User: What is the target, and where does the binder sit?

Expert: It is the C-terminal domain-containing protein of glycoside hydrolase family 97, from Bacteroidota, possibly just one domain of it. The site spans its N-terminal helices and loops and a neighbouring patch of strands and loops.

User: The target sequence is: MDISKINPNNHSHVNSTLANQLALYVTMYSPLQMAADLPENYDRFPDAFQFIKDVAIDWERSIYVEAEPGQYITIARKAKESQDWYVGNVNGNDGRNSTLSLKFLDEGKSYLATVYMDGPDADYKLNPQSYKIVSGRVDSKTVLKLHSAVAGGYAISIKALNDVQQAKKVKKLKLK

The starting binder, an 80-residue minibinder, is: MTPLEFFQGTPKYIYEKGSNLPALQIYHQVFIGHMHELQHEIDNETSKKKKKEGEEEMEELIKLYGEFEELIAKYKKAEQ

The predicted pose of the binder on its target:
């Protein structure tokens, strides 16, 4: 079978929140599958679509952080030749309050995490482009609490902070 | 849980518990993404044994791809 002919853009329009759509760039492995679906959104939401500009296209390591068939999946991927990680979570029939441990990060290192998540009134039918962006310092002991809408999710870029003095200036990420 | 176990379990869950079209479309996209990930691993694999194992897994994913397509068609028809 020619896998290149299996393209989500041909037959599927995904009715999901904007945060879910960003997460697909991590969970789908290759961003080329998504590029054609969102050209108008690039101009309207440049802060949210910074994630697409940041996300890696080739991966050294992938971890299925949590998964329940047909319900939700969260994947963390480490970019090739980089210290950076990206996380994508997609949900389905139900909204969720979830907990994400960053224990996959290297011990003793600090990172800048930028979290793109559903806004408090996000709804894939009524308000699919409601989103929230927060950023802050994280490490391997960090645990995040996240709310996701029906057909919602979150995307996270996690970029290494290699200068210890600069890392201390970055405020700790708080998500309750 | 392995990626194959997750994807084999997803149609079973949908048959038993139901779904909605957006959720089904989301998991279809994730599944296609995994197929591409596996193909990249196969293309870059130098071990004949591991390459064959990957190709056998891809054969299972191709069967599942057909099953996902049938489910999506069914749910689109039901929403009319």

How are replacements judged?

Expert: Each trial is compared with the template, the best design so far. All structures and binding changes are computed predictions, not measurements.

User: The binder's Glu37, in helix 2, rests against target Tyr29 and forms a salt bridge with target Arg77. Evaluate E37Q: better binder, worse binder, or equivalent?

Expert: Predicted to be about equivalent, so the template stays. Gln37 still meets target Tyr29 and hydrogen-bonds to Arg77, suggesting that a neutral polar partner can stand in for the charge.

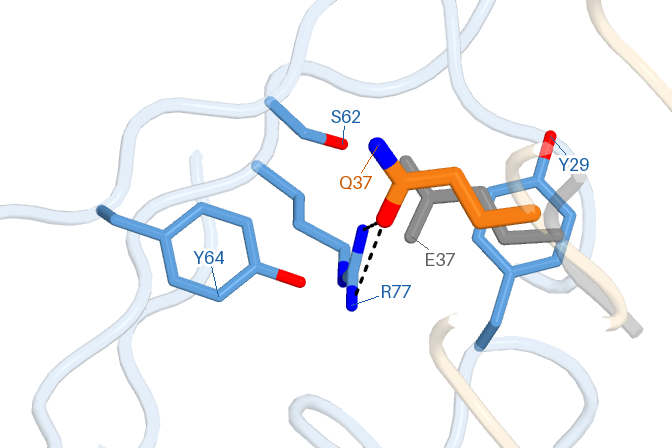
E37Q, with the old side chain gray, the new one orange, and target Tyr29, Ser62, Tyr64 and Arg77 blue. Here and below, any dashes link polar atoms that lie close in one sampled model; the text follows the consensus of the predictions, so the two can differ.

User: The binder's Phe6, in helix 1, covers target Ala67, Glu68, Pro69 and Ile73. Its Ile26, in helix 2, meets target Ser16, Val90 and Ala151. Does F6I+I26F improve on the template?

Expert: No, predicted binding declines. Ile6 reaches only target Ala67. Phe26 shifts to target Tyr72, Val90, Asn91 and Gly92, while binder Tyr27 loses Gly92. Removing one ring may strip away coverage and adding the other may crowd a neighbour, but their effects cannot be separated.

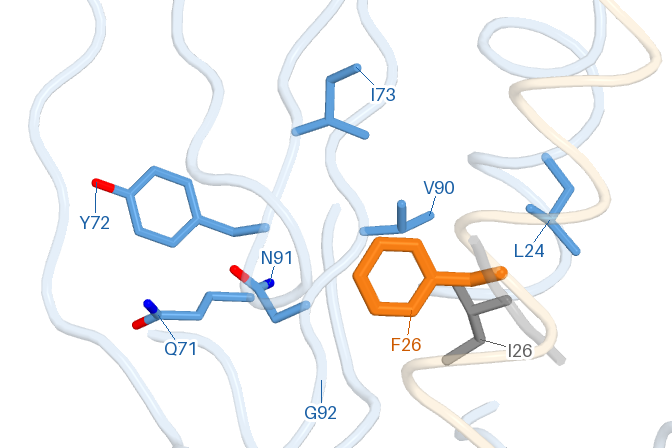
I26F with target Tyr72, Val90, Asn91 and Gly92.

User: The binder's Thr10 hydrogen-bonds to the backbone of target Gly70. Its His36 touches target Ile3 and hydrogen-bonds to Gln33 and the Ile6 backbone. Would T10F+H36N be worth keeping?

Expert: No, modelled binding declines. The complex is too uncertain for new contacts to be read. Phenylalanine cannot make threonine's side-chain hydrogen bond, and asparagine is shorter than histidine, so either could be responsible.

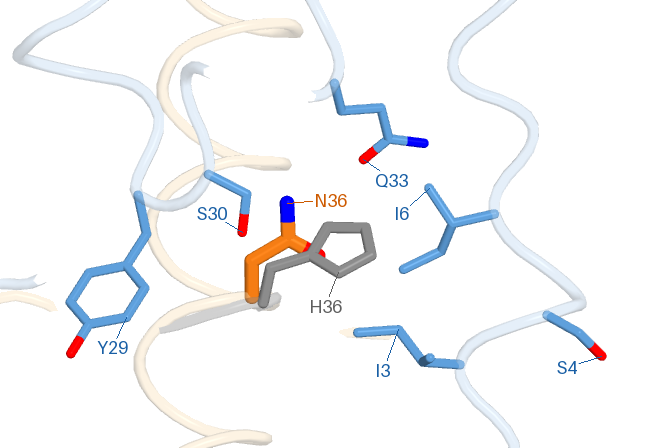
H36N with target Ile3, Ile6 and Gln33.

User: The binder's Pro22, early in helix 2, lies against target Asn15 and Tyr124. Is P22V a neutral change?

Expert: No, it is predicted to be beneficial, and joins the template. Val22 keeps those contacts and adds target Ser16 and Ala151, while the backbone of binder Gly18 gains a hydrogen bond to target Asn93. A compact, branched side chain probably fills this recess more fully.

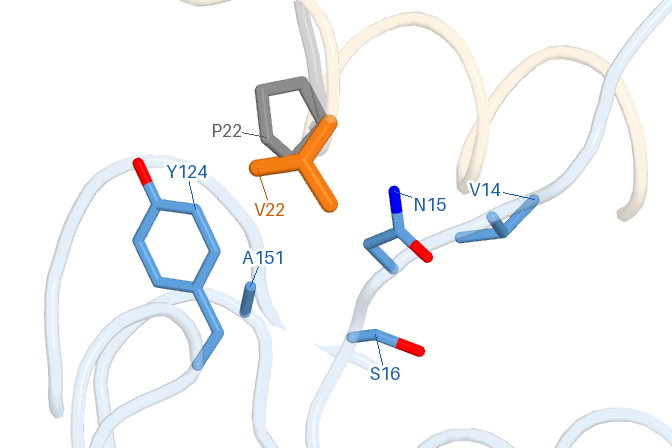
P22V with target Asn15, Ser16, Tyr124 and Ala151.

User: The binder's Tyr13 lies along target Pro69, Gly70 and Gln71. Its Gly33, in helix 2, only grazes target Thr27, Met28 and Tyr29. Should Y13S+G33A go into affinity maturation?

Expert: No, it seems to undermine predicted binding severely. Ser13 hydrogen-bonds to target Gln71 and the Pro69 backbone, and Ala33 presses against target Met28 and Tyr29. The new bonds may not repay the lost ring, or the added methyl may lack room.

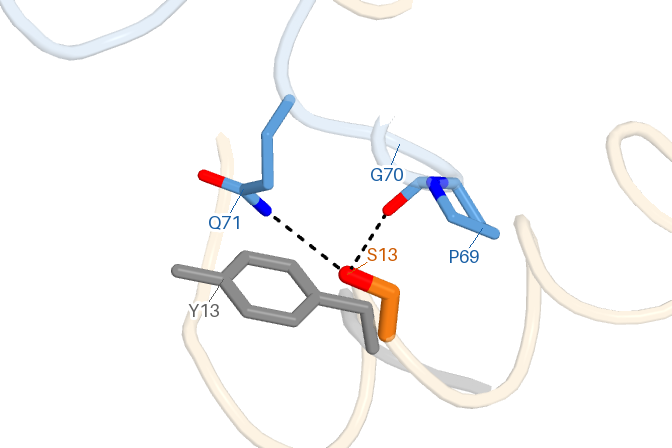
Y13S with target Pro69, Gly70 and Gln71.

User: The binder's Gly9, in helix 1, just brushes target Pro69, and its Gly33 skims target Thr27, Met28 and Tyr29. What is the expected effect of G9L+G33I?

Expert: It is expected to diminish binding greatly. No reliable arrangement of the complex emerges. Glycine lets a helix approach a surface closely, so bulk at either position could hold the binder away.

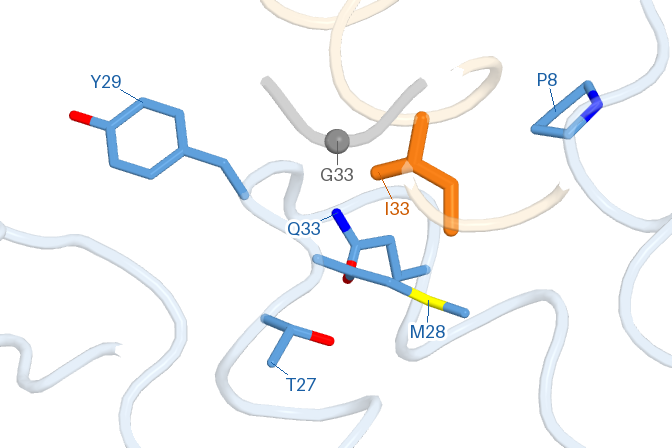
G33I with target Thr27, Met28 and Tyr29.

User: The binder's Val22 nestles among target Asn15, Ser16, Tyr124 and Ala151. Evaluate V22L: better, worse, or equivalent?

Expert: A much worse binder, by prediction. Leu22 retains only target Tyr124 and Ala151, and the backbones of binder Gly18 and Asn20 lose their hydrogen bonds to target Asn93. The recess apparently suits valine and tolerates proline, whereas the longer leucine disturbs the preceding loop.

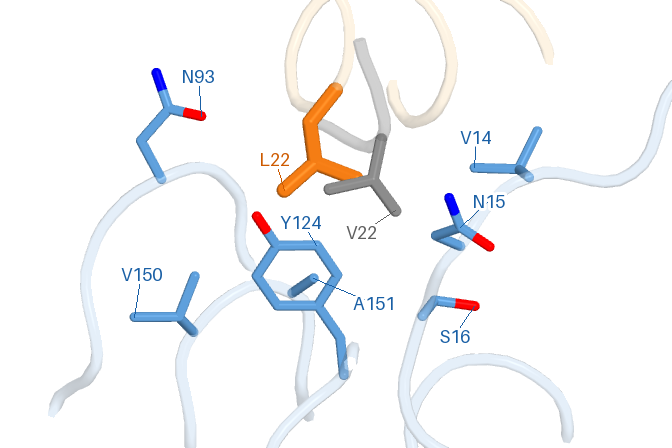
V22L with target Asn15, Ser16, Asn93, Tyr124 and Ala151.

User: The binder's Ile26 now contacts target Val14, Ser16, Asn20, Val90 and Ala151. Compared with the template, does I26L bind better?

Expert: No, predicted binding falls sharply. Leu26 loses target Val90 but keeps the rest, and binder Gln29 loses target Val14. These isomers differ in where they branch, so the pocket probably selects for shape as well as hydrophobicity.

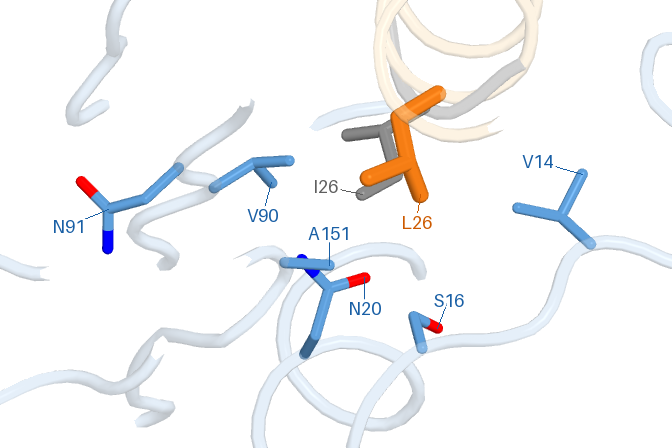
I26L with target Val14, Ser16, Asn20, Val90 and Ala151.

User: The binder's Gly33 lightly contacts target Thr27, Met28 and Tyr29. Its Tyr65, in helix 3, meets target Met1 and Ile6 and hydrogen-bonds to His11. If G33D+Y65E were adopted, would it be worth keeping?

Expert: No, computed binding drops steeply. Asp33 sits against target Thr27 and Met28, and Glu65 keeps only target Ile6. Burying a carboxylate and removing an aromatic ring from a nonpolar patch are both plausible costs.

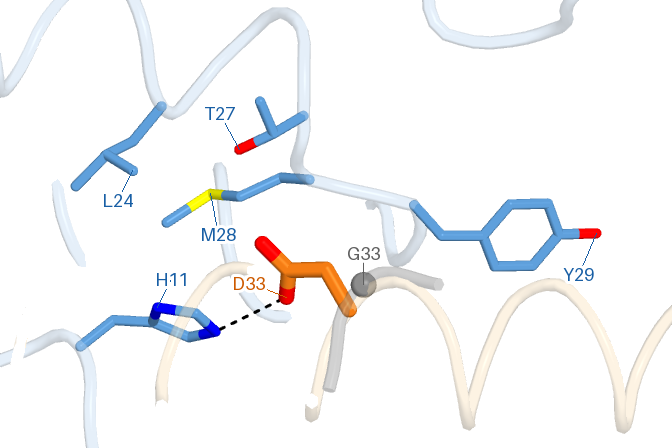
G33D with target Thr27, Met28 and Tyr29.

User: The binder's Gly9 makes only glancing contact with target Pro69. Is G9I neutral for binding?

Expert: No, it is predicted to be highly detrimental. Ile9 does engage target Pro69, but binder Thr10 loses its hydrogen bond to target Gly70, and binder Met1 leaves target Ala67 and Pro69. The added bulk probably levers helix 1 out of position, as leucine may have done earlier.

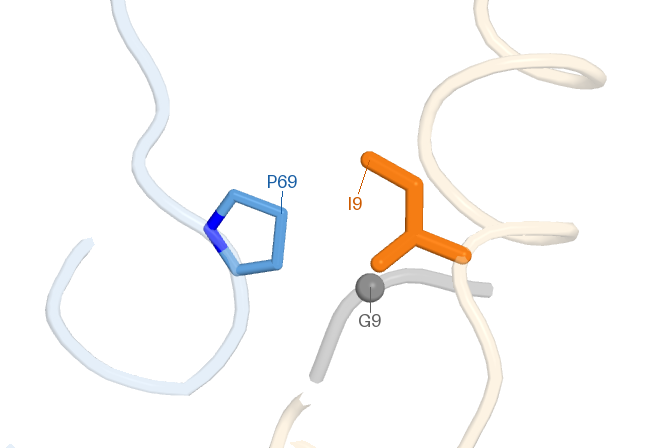
G9I with target Pro69.

User: The binder's Tyr27 lies against target Gly70 and Gln71 and hydrogen-bonds to their backbones and that of Gly92. Its Gln29 touches target Pro8, Val14 and Met28. Should Y27F+Q29L go into affinity maturation?

Expert: Yes, it seems to boost modelled binding, and both replacements enter the template. Phe27 fits against target Gly70, Gln71, Tyr72 and Gly92, so the hydroxyl appears dispensable. Leu29 meets target Val14 and Met28, nonpolar partners that should suit it better than glutamine. Neither can be credited alone.

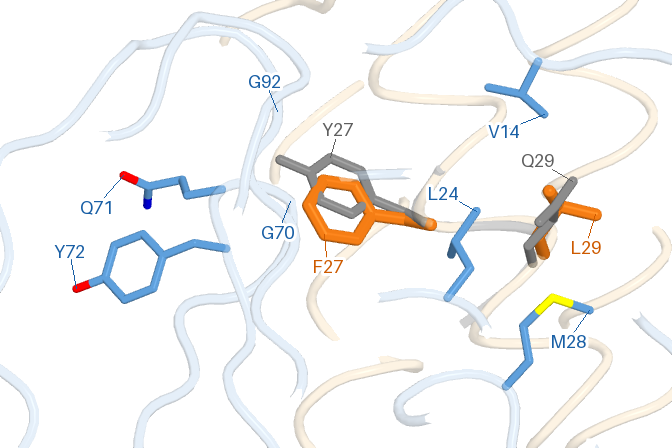
Y27F+Q29L with target Val14, Met28, Gly70, Gln71, Tyr72 and Gly92.

User: The binder's Ala23 touches target Gly92, and its Glu37 still pairs with target Arg77 beside Tyr29. What effect is expected from A23Q+E37K?

Expert: It is expected to diminish binding. Gln23 adds contact with target Asn93 and a hydrogen bond to the Gly70 backbone. Lys37 keeps target Tyr29 but loses the salt bridge. Since neutral glutamine is tolerated at 37, repulsion from Arg77 is a plausible cause, though Gln23 may contribute.

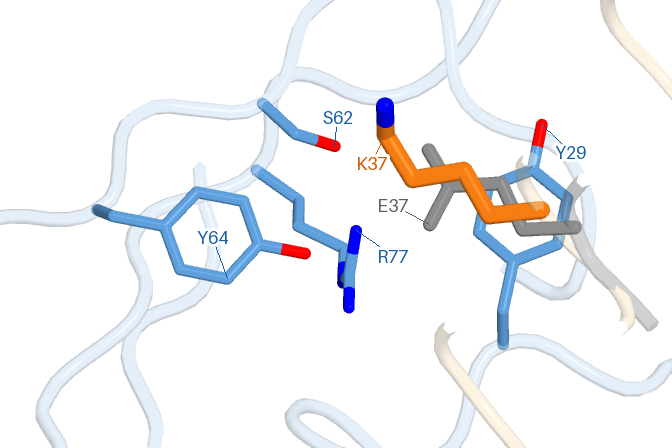
E37K with target Tyr29 and Arg77.

User: The binder's Ser19, in a loop, hydrogen-bonds to target Asn93. Its Phe27 lines target Gly70, Gln71, Tyr72 and Gly92. Evaluate S19T+F27S: better, worse, or equivalent?

Expert: A worse binder, as modelled. Thr19 preserves the bond to target Asn93, whereas Ser27 makes no lasting contact with the target. The space vacated by the ring is the likelier cause, although it is not tested alone.

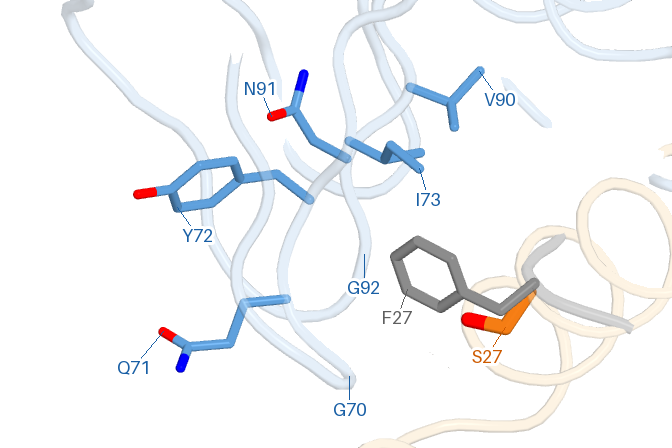
F27S with target Gly70, Gln71, Tyr72 and Gly92.

User: The binder's His28, in helix 2, has no consistent partner on the target. Does H28T improve on the template?

Expert: No, predicted binding is on a par, and His28 stays. Thr28 touches target His11, and binder Glu69 gains a hydrogen bond to that histidine. These contacts may be too peripheral to matter.

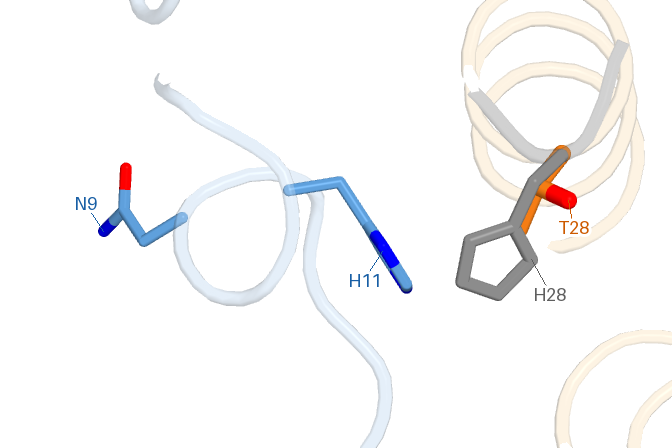
H28T with target Asn9 and His11.

User: The binder's Gly33 now just skirts target Met28 and Tyr29. Would G33V be worth adopting?

Expert: No, predicted binding declines greatly. Val33 contacts target Pro8, Thr27 and Met28, while binder Leu29 loses target Val14 and binder His36 loses target Gln33. This replacement isolates position 33 and agrees with the paired trials of alanine, isoleucine and aspartate: helix 2 probably lies too close to accommodate a side chain.

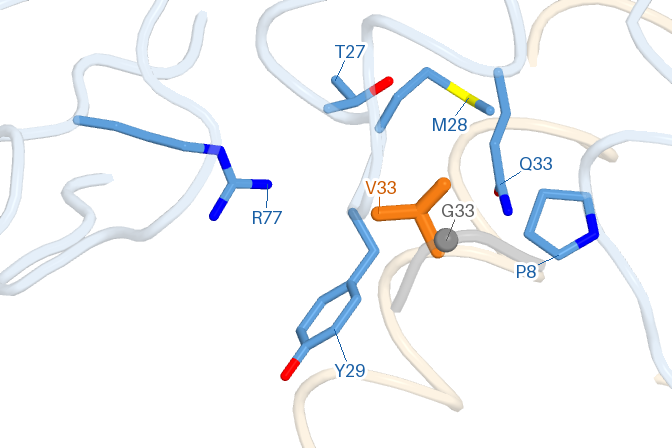
G33V with target Pro8, Thr27, Met28 and Tyr29.

User: The binder's Asn20, in the loop, hydrogen-bonds through its backbone to target Asn93. Its His34, in helix 2, hardly reaches target Tyr64. Is N20T+H34R neutral?

Expert: No, it is computed to be beneficial, and both replacements are carried forward. Thr20 keeps the backbone bond and adds a side-chain bond to target Asn93. Arg34 still only brushes target Tyr64, but binder Glu37 gains hydrogen bonds to target Ser62 and Tyr64. Either a firmer loop or a better-positioned Glu37 could explain the gain.

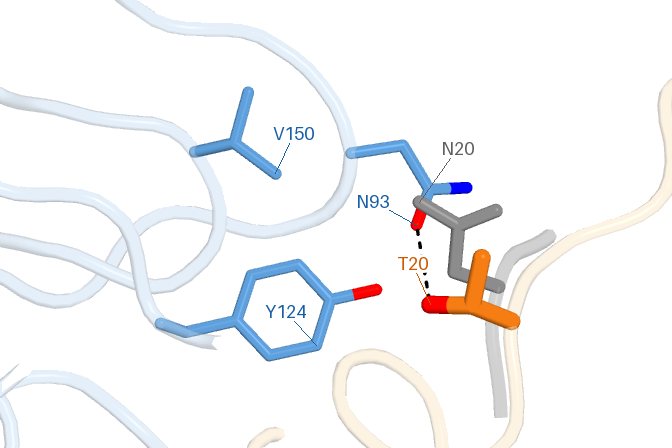
N20T with target Asn93, Tyr124 and Val150.

User: The binder's Gln25, in helix 2, leans on target Val14. Should Q25F go into affinity maturation?

Expert: It is optional; predicted binding seems unaffected, so the template keeps Gln25. Phe25 only skims target Ser12 and Val14, suggesting that the ring finds no pocket to fill.

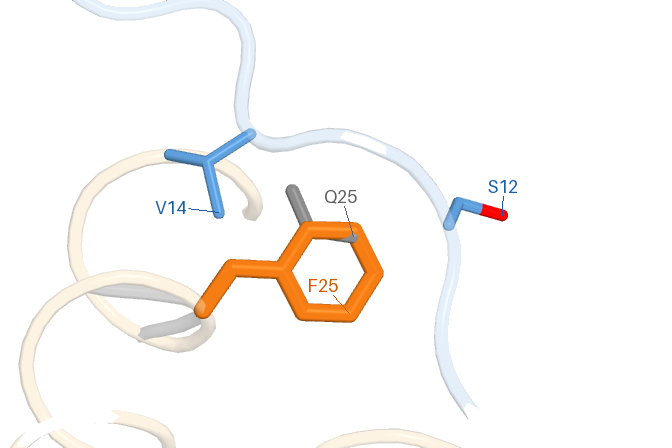
Q25F with target Ser12 and Val14.

User: Which design comes out best overall?

Expert: The one carrying N20T+P22V+Y27F+Q29L+H34R. It is predicted to bind far better than the start, with a confidently modelled interface.

Its sequence is: MTPLEFFQGTPKYIYEKGSTLVALQIFHLVFIGRMHELQHEIDNETSKKKKKEGEEEMEELIKLYGEFEELIAKYKKAEQ

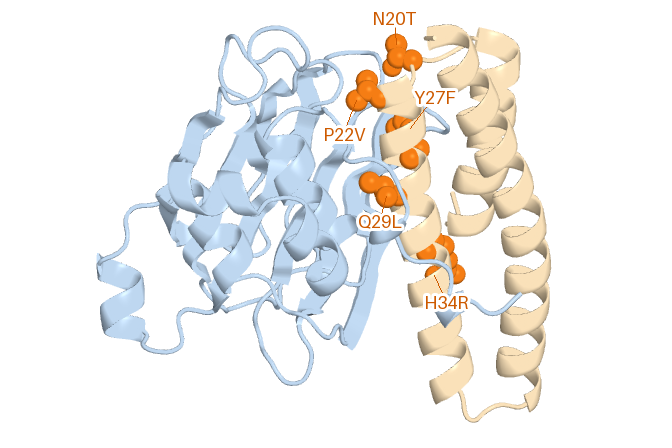
The final complex, with the target pale blue, the binder pale orange and side chains differing from the start as orange spheres.

User: What does this target want from a binder?

Expert: The predictions favor a closely fitted, nonpolar face on binder helix 2: valine at 22 beside target Tyr124 and Ala151, and isoleucine at 26 against target Val90. Phenylalanine at 27, along target Gly70 to Tyr72, and leucine at 29, by target Val14 and Met28, are favored as a pair.

They also favor polar support. Binder Ser19 and Thr20 hydrogen-bond to target Asn93, and glutamate or glutamine at binder position 37 partners target Arg77. Binder Arg34 accompanies Thr20, with no proven role of its own.

Binder Phe6, Thr10 and Tyr13 hold the target stretch around Pro69, while binder His36 and Tyr65 meet the target's N-terminal region. Keeping them looks prudent, though each is replaced only in combination. Binder positions 25 and 28 appear tolerant.

The predictions disfavor bulk in place of the binder's Gly9 and Gly33, leucine at 22 or 26, and probably a small residue at 27 or a positive charge at 37. Added contacts appear to help only when the surrounding fit survives.